# Mutating a nanobody against thioredoxin

A loop tryptophan, just ahead of the first active-site cysteine, is the landmark of this binding site on the redox protein thioredoxin. The structures and binding effects described here all come from computation, with no experiment behind them.

Target sequence: MSATIKVTDETWDAEVIQSSEPVLVDFWAEWCPPCVRIAPVLEALAGEYAGKAKIVKLNTDENPALAQKFKVMSIPVLMLFKDGQPVDSLVGAHPKPAITGMLNKAL

Starting nanobody (VHH): EVQLVESGGGVVQPGGSLRLSCAASGFTFSIFPNYWYRQAAGIERELIASITGGGRAGYVDSVKGRFTISRDNSENTMYLQMNSLRAEDTGLYYCATFEDRGKDYPKVWGQGTLVTVSS

Structure prediction before any mutation:
């Protein structure tokens, strides 16, 4: 029962662009240890921010074109979207306060 | 240190074929995805093909059906078979992967190998 939402090329518009809430997108891959390490933090935050912000995960192995479109040149990247536009990002694994700091500015 | 060395570029006529190789070292090749990018003069590098550690390939539309990406994990080598080459395929071809930097894995490239398609 994951609070984070898997997104793909097929669901990107509906889940990210058309969202009425800010959307934090986690660009990740299964082979990427820092990507895996932040997953529990993102699950917790998805629950804490329910109704305020959406947290979604985009697997870069499965969706390389979207990663390239947003110039994702490292992973993990947390990219914050608001009103269908990227407005902020964090490169690399960061502790929870850095992530909540970014989210709270967009609320 | 991650090292990627491309080879196999050259001059070829339209309709011809080339096979590029990317020799890899300094990381666990079999678990990392690999990519081919190309760069025409005056243009940013563009992703043209990808392959996961498990061997799943992806292509941009402009090369689909003409190019085939593959990997040989026993030789730590990735390949790009290019068929039905066009003048528009002329450019510097780079292979790429990710490097372990601890808290993030940035993309890294080789030096490139030149492909020229001309009559």
């Amino acid at each position: 029962m994951s609070a984070t939402i898997k997104v793909t090329d097929e669901t990107w518009d509906a889940e990210v662009i058309q969202s009425s809430e800010p959307v934090l997108v986690d660009f990740w891959a299964e082979w990427c240890p820092p990507c895996v390490r932040i997953a529990p933090v993102l699950e917790a935050l998805a629950g804490e921010y329910a109704g305020k912000a959406k947290i979604v995960k985009l697997n870069t192995d499965e969706n390389p074109a979207l990663a390239q479109k947003f110039k994702v040149m490292s992973i993990p990247v947390l990219m914050l979207f608001k009103d269908g536009q990227p407005v902020d990002s964090l490169v690399g694994a960061h502790p929870k306060p850095a992530i909540t700091g970014m989210l709270n500015k967009a609320l | 240190e991650v090292q990627l060395v491309e080879s196999g570029g050259g001059v070829v006529q339209p309709g011809g074929s080339l096979r590029l190789s990317c020799a890899a070292s300094g990381f666990t090749f079999s678990i990392f995805p690999n990519y081919w990018y190309r760069q025409a003069a005056g243009i940013e590098r563009e992703l043209i093909a990808s392959i996961t550690g498990g061997g799943r390939a992806g292509y941009v539309d402009s090369v689909k059906g003409r190019f085939t990406i593959s990997r040989d994990n026993s030789e730590n080598t990735m390949y790009l078979q290019m068929n039905s080459l066009r003048a528009e395929d002329t450019g510097l071809y780079y292979c790429a992967t990710f490097e372990d930097r601890g808290k993030d894995y940035p993309k890294v490239w080789g030096q490139g190998t030149l492909v020229t398609v001309s009559s």

Numbering runs sequentially along each chain, without an antibody scheme. At the start, binder F32 and P33 in CDR1 and F98 and Y105 in CDR3 gather around that tryptophan, target W31. The CDR3 backbone hydrogen-bonds to the backbone of target M73, I75 and A93. CDR2 meets target D61, while the framework reaches target P64, Q68, K71 and M73.

1. Relative to the starting design, is the P33L variant predicted to be a tighter or a looser binder? Looser. Binder P33 in CDR1 rests against target W31, whereas the leucine variant cannot be placed reliably on the target. Proline's compact ring may suit the space or help shape the loop.

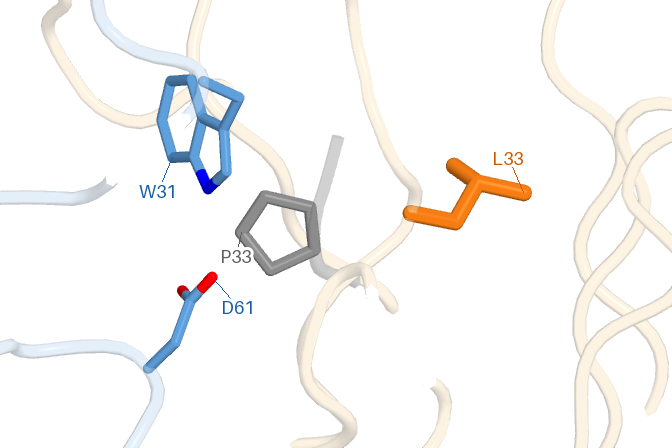
P33L near target W31 and D61, with the old side chain gray, the new one orange and target residues blue. Each close-up shows one of several predicted models, with close polar atoms joined by dashes; the discussion ignores those that don't recur across predictions.

2. Is P33M/F98Y predicted to strengthen or weaken binding? To weaken it. Both original binder residues touch target W31. The mutations put a long, flexible chain in CDR1 and an extra hydroxyl in CDR3, but the resulting complex is uncertain and their effects cannot be separated.

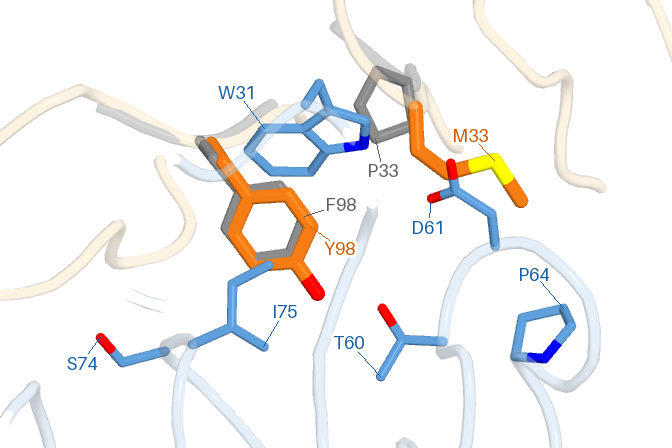
P33M/F98Y with target W31, D61, S74 and nearby residues.

3. How is G102L expected to change binding? It erodes predicted binding. Binder G102 in CDR3 only grazes target P34 and R37, and no dependable model shows where leucine goes. The loop may need glycine's small size or backbone freedom.

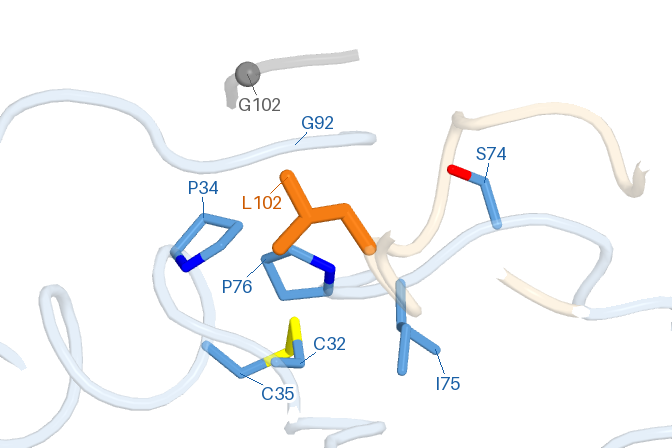
G102L laid onto the earlier design's pose, near target C32, P34 and I75.

4. Should F98P be considered a predicted gain-of-binding variant? No, it loses a great deal. Binder F98 in CDR3 lies against target W31, and with proline the binding arrangement becomes unclear. Proline removes the aromatic ring and restricts the backbone, either of which could contribute.

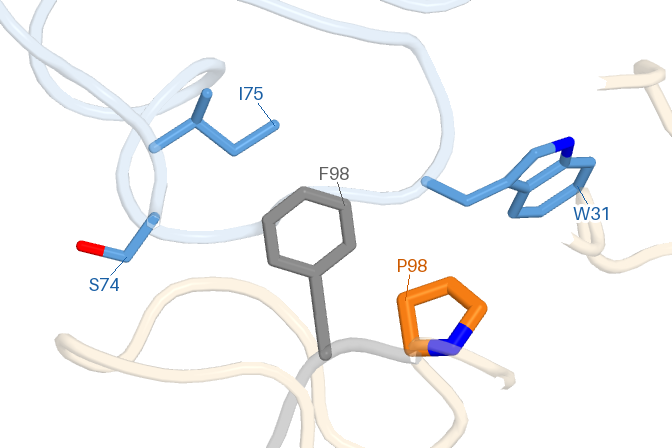
F98P with target W31, S74 and I75.

5. How does P33Y alter the modelled interaction? The interaction is diminished, so the starting design stays. The binder's proline contact with target W31 gives way to no well-defined complex. Although tyrosine can stack on tryptophan, this CDR1 position seems to prefer something compact and rigid.

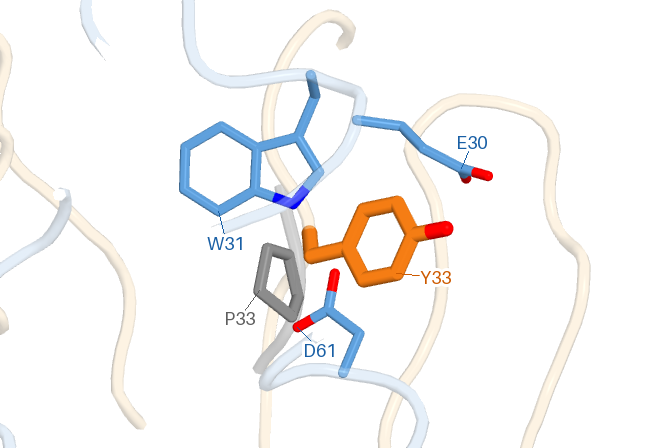
P33Y with target E30, W31 and D61.

6. Compared with the starting design, is G58Y a tighter or a looser binder in the prediction? Tighter, and it becomes the best design so far. Binder G58 in CDR2 has no lasting contact with the target, while tyrosine reaches P64 on a target helix. Aromatic faces pack well against proline rings, which plausibly explains the gain.

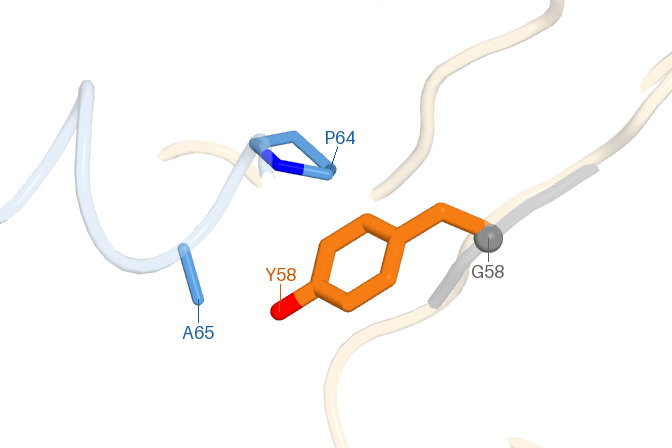
G58Y with target P64 and A65.

7. With binder Y58 in place, is P33L predicted to strengthen or weaken binding? To weaken it greatly. Binder P33 still touches target W31, and leucine again leaves the complex unresolved. The added CDR2 contact apparently cannot make up for disturbing CDR1.

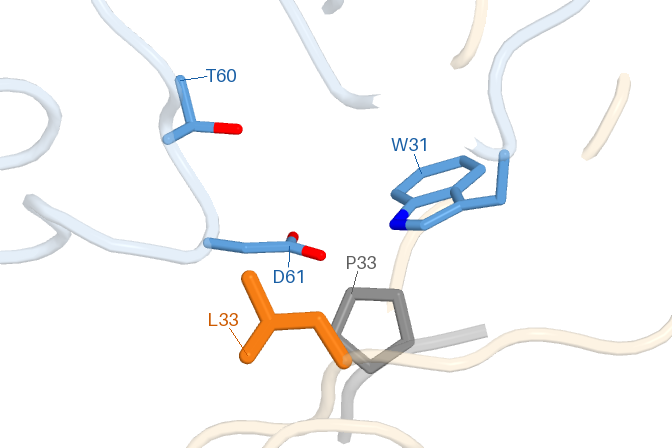
P33L with target W31, T60 and D61.

8. What does Y105V do to computed binding? It erodes it severely. Binder Y105 in CDR3 nestles against target W31, P33 and P34, and makes backbone hydrogen bonds with target S74 and I75. The valine variant yields no trustworthy structure, but so short a side chain probably cannot cover that patch of rings.

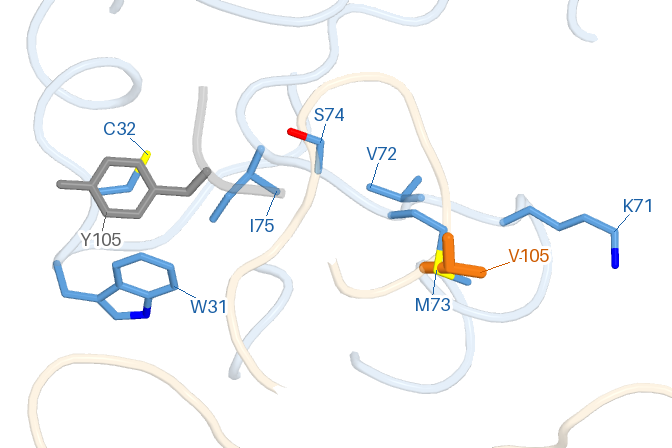
Y105V laid onto the earlier design's pose, near target W31, C32, S74 and I75.

9. Does Y58P count as a predicted gain in binding? No, it is a large loss. Binder Y58 leans on target P64, while the proline variant has no clear placement. Beyond removing the aromatic contact, proline may distort the CDR2 backbone.

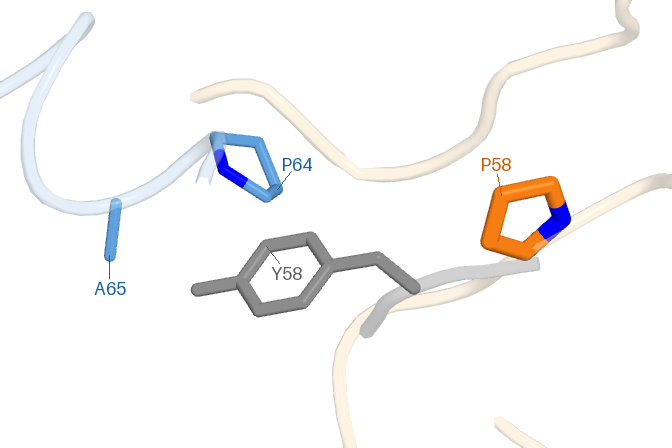
Y58P with target P64 and A65.

10. How does Y58W alter the predicted interaction? Its strength stays about the same, and tyrosine is kept. The binder's tryptophan preserves the contact with target P64 and extends to A65. Covering the proline with an aromatic ring seems to supply most of the benefit.

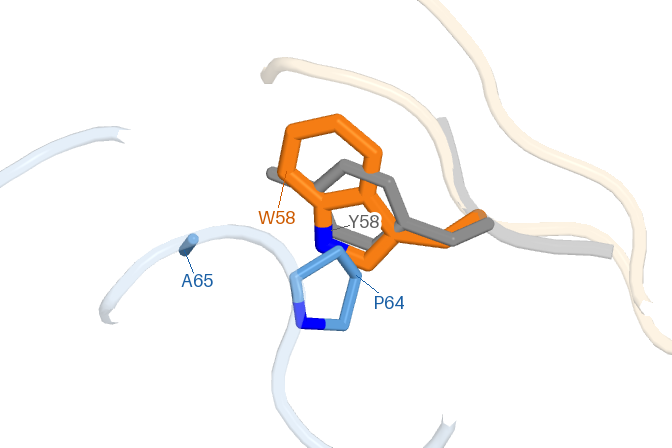
Y58W with target P64 and A65.

11. Relative to the best design so far, is K103D/D104Y expected to bind more tightly or more loosely? More tightly, and both CDR3 mutations are carried forward. Binder D103 keeps lysine's backbone hydrogen bond with target A93, and its reversed charge allows a salt bridge to target R37. Binder Y104 still touches target V91, but lies against target S74 where aspartate makes a hydrogen bond. Binder F98 also gains contact with that serine, while binder Y105 loses its backbone hydrogen bond to it. Better charge pairing and broader packing may both help, so neither mutation takes sole credit.

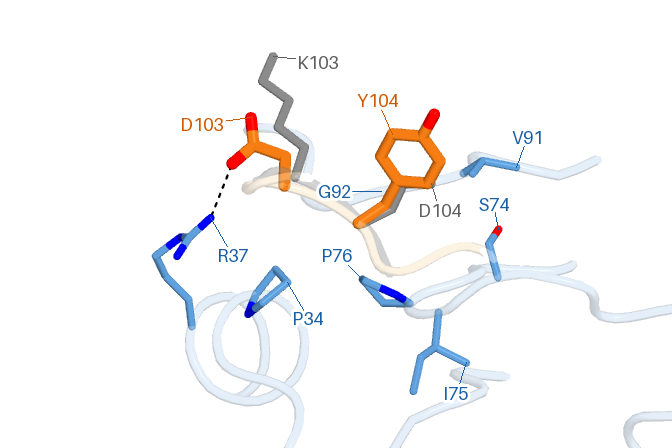
K103D/D104Y with target R37, S74, V91 and nearby residues.

12. Is P106E predicted to strengthen or weaken binding? To strengthen it, so the mutation is kept. At this CDR3 position, proline and glutamate alike only brush target M73 and S74. Elsewhere, binder Y105 gains contact with target C32, binder Y104 leaves target S74, and the binder's framework Y37 loses its hydrogen bond to target Q68. Removing proline may let the loop settle differently, though these mixed changes give no clear explanation.

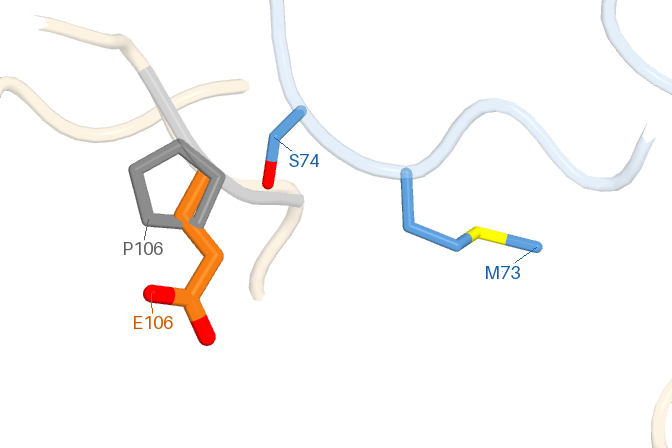
P106E with target M73 and S74.

13. How does N34M change expected binding? It boosts it, and joins the best design so far. Neither asparagine nor methionine at this CDR1 position touches the target consistently, so the contacts do not explain the gain. Better packing within the nanobody is one possibility.

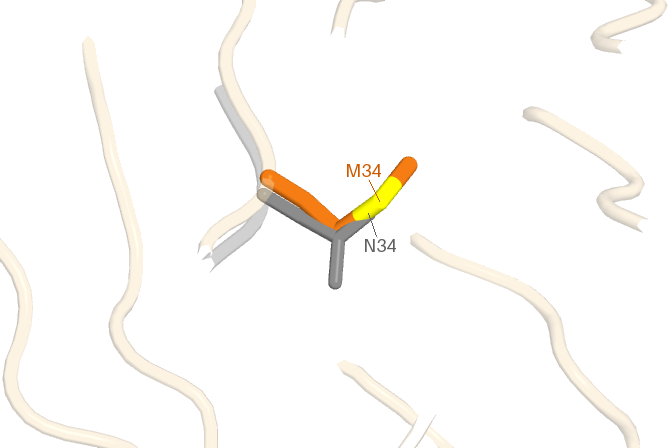
N34M, with no target residue close enough to be drawn.

14. Should F32I/Y104H be considered a gain-of-binding variant? No, predicted binding is about level, and neither mutation is kept. Binder I32 takes over phenylalanine's contact with target W31, and binder H104 takes over tyrosine's with target V91. The salt bridge from binder D103 to target R37 disappears. Both mutated positions appear tolerant, although opposing effects could cancel.

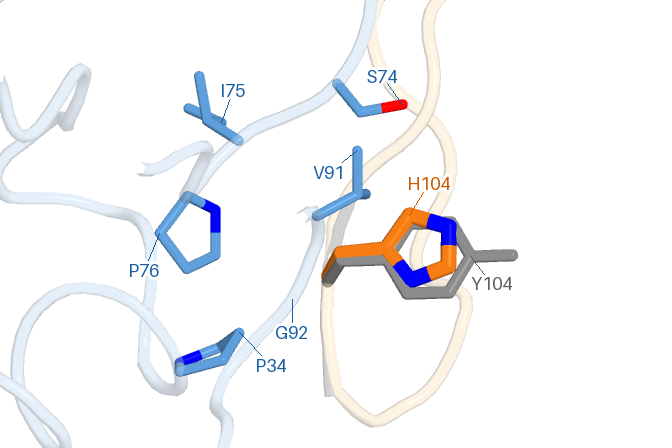
Y104H with target S74, V91 and nearby residues.

15. How does F32Y/F98P alter the computed interaction? The interaction is diminished. Both binder positions touch target W31 before and after, so no lost partner accounts for the drop. Proline offers less surface than phenylalanine, and variant 4 makes F98P the likelier cause, though it is not isolated here.

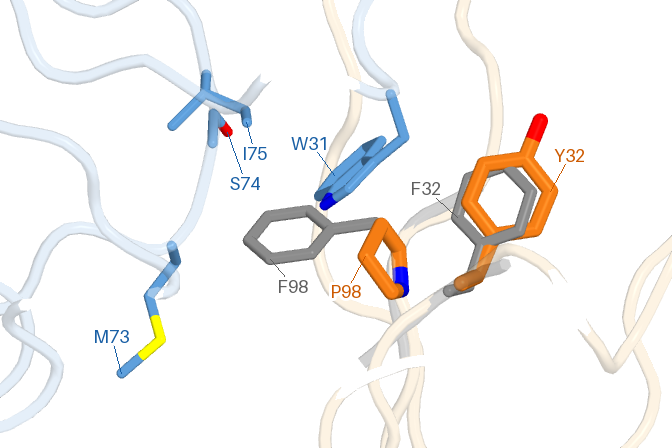
F32Y/F98P with target W31, M73, S74 and I75.

16. Against the best design so far, is F32Y/K107L a tighter or a looser binder? Neither; predicted affinity roughly matches, and the pair is set aside. Binder Y32 maintains the aromatic contact with target W31. In CDR3, binder L107 lies against target M73 and hydrogen-bonds to it backbone to backbone, just as lysine does. Leucine can probably stand in for lysine's hydrocarbon stem, and the backbone bond needs no charge.

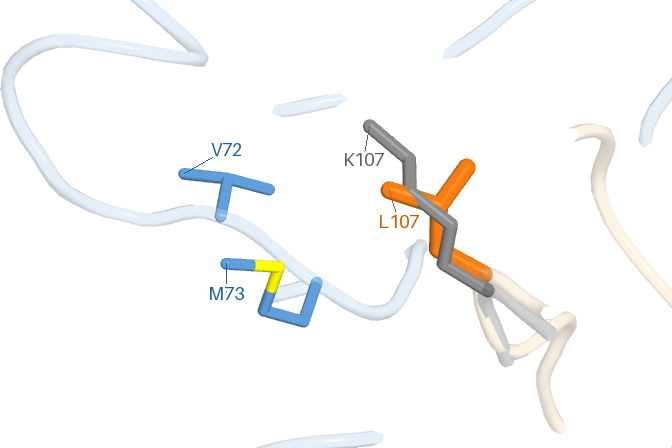
K107L with target V72 and M73.

17. Is D103F predicted to strengthen or weaken binding? Neither; it stays about the same, and aspartate remains. Binder F103 gives up the salt bridge to target R37 but holds the backbone hydrogen bond with target A93. The bridge therefore looks dispensable, perhaps because water competes for both charges.

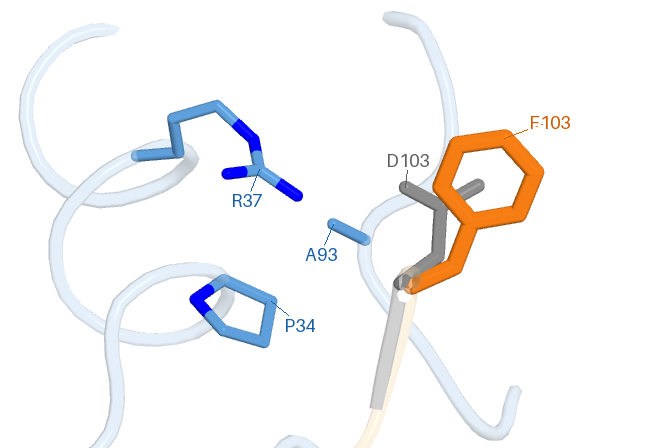
D103F with target P34, R37 and A93.

18. What does Y104F do to modelled binding? It leaves it essentially as is, and tyrosine stays. Either ring at this CDR3 position rests on target V91, suggesting that the hydroxyl adds little to a nonpolar contact.

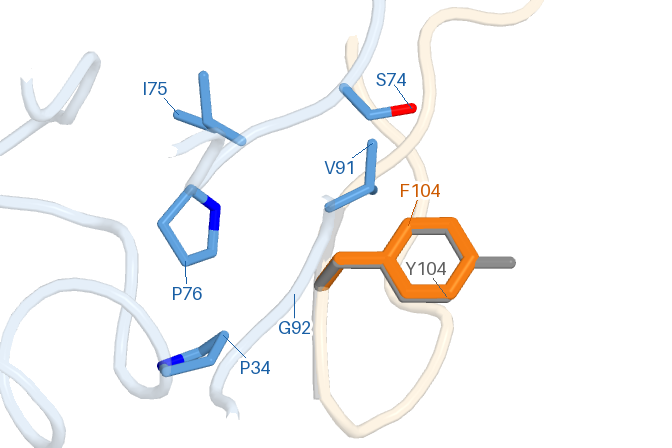
Y104F with target P76, V91, G92 and nearby residues.

The best design overall is variant 13, which carries N34M/G58Y/K103D/D104Y/P106E and is predicted to bind far better than the start.

Final sequence: EVQLVESGGGVVQPGGSLRLSCAASGFTFSIFPMYWYRQAAGIERELIASITGGGRAYYVDSVKGRFTISRDNSENTMYLQMNSLRAEDTGLYYCATFEDRGDYYEKVWGQGTLVTVSS

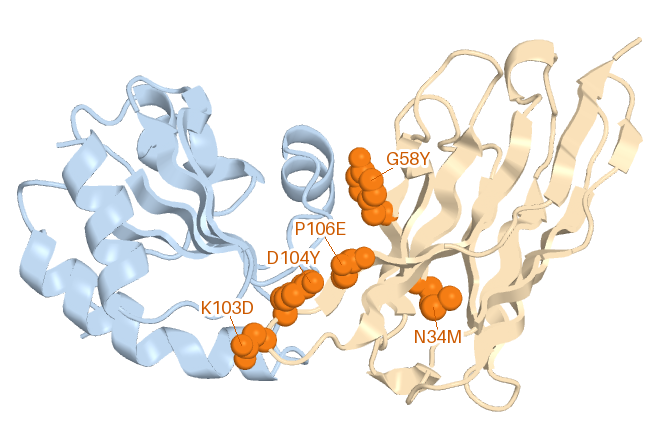
The whole final complex, with the target pale blue, the binder pale orange and side chains that differ from the start as orange spheres.

Against this target, the predictions favor a binder that surrounds target W31 with rings. In the confidently modelled final interface, these are binder F32, P33, F98 and Y105, the last also covering target C32, P33 and P34. They also favor an aromatic residue at binder 58, tyrosine or tryptophan, over target P64 and A65. Binder M34 and E106 are preferred despite having little or no direct contact.

CDR3 positions 103, 105 and 107 supply backbone hydrogen bonds to target A93, I75 and M73. Side chains can vary around these bonds: binder 103 accepts aspartate or phenylalanine, and 104 accepts tyrosine or phenylalanine against target V91. Binder H104, L107, I32 and Y32 look acceptable too, though they appear only in paired mutations. The framework adds contacts that no variant tests, with binder E44 forming a salt bridge to target K71, and binder L47 and W109 touching target Q68 and M73, respectively.

The predictions argue against larger residues in place of binder P33, proline at binder 58 or 98, leucine in place of binder G102, and shrinking binder Y105 to valine.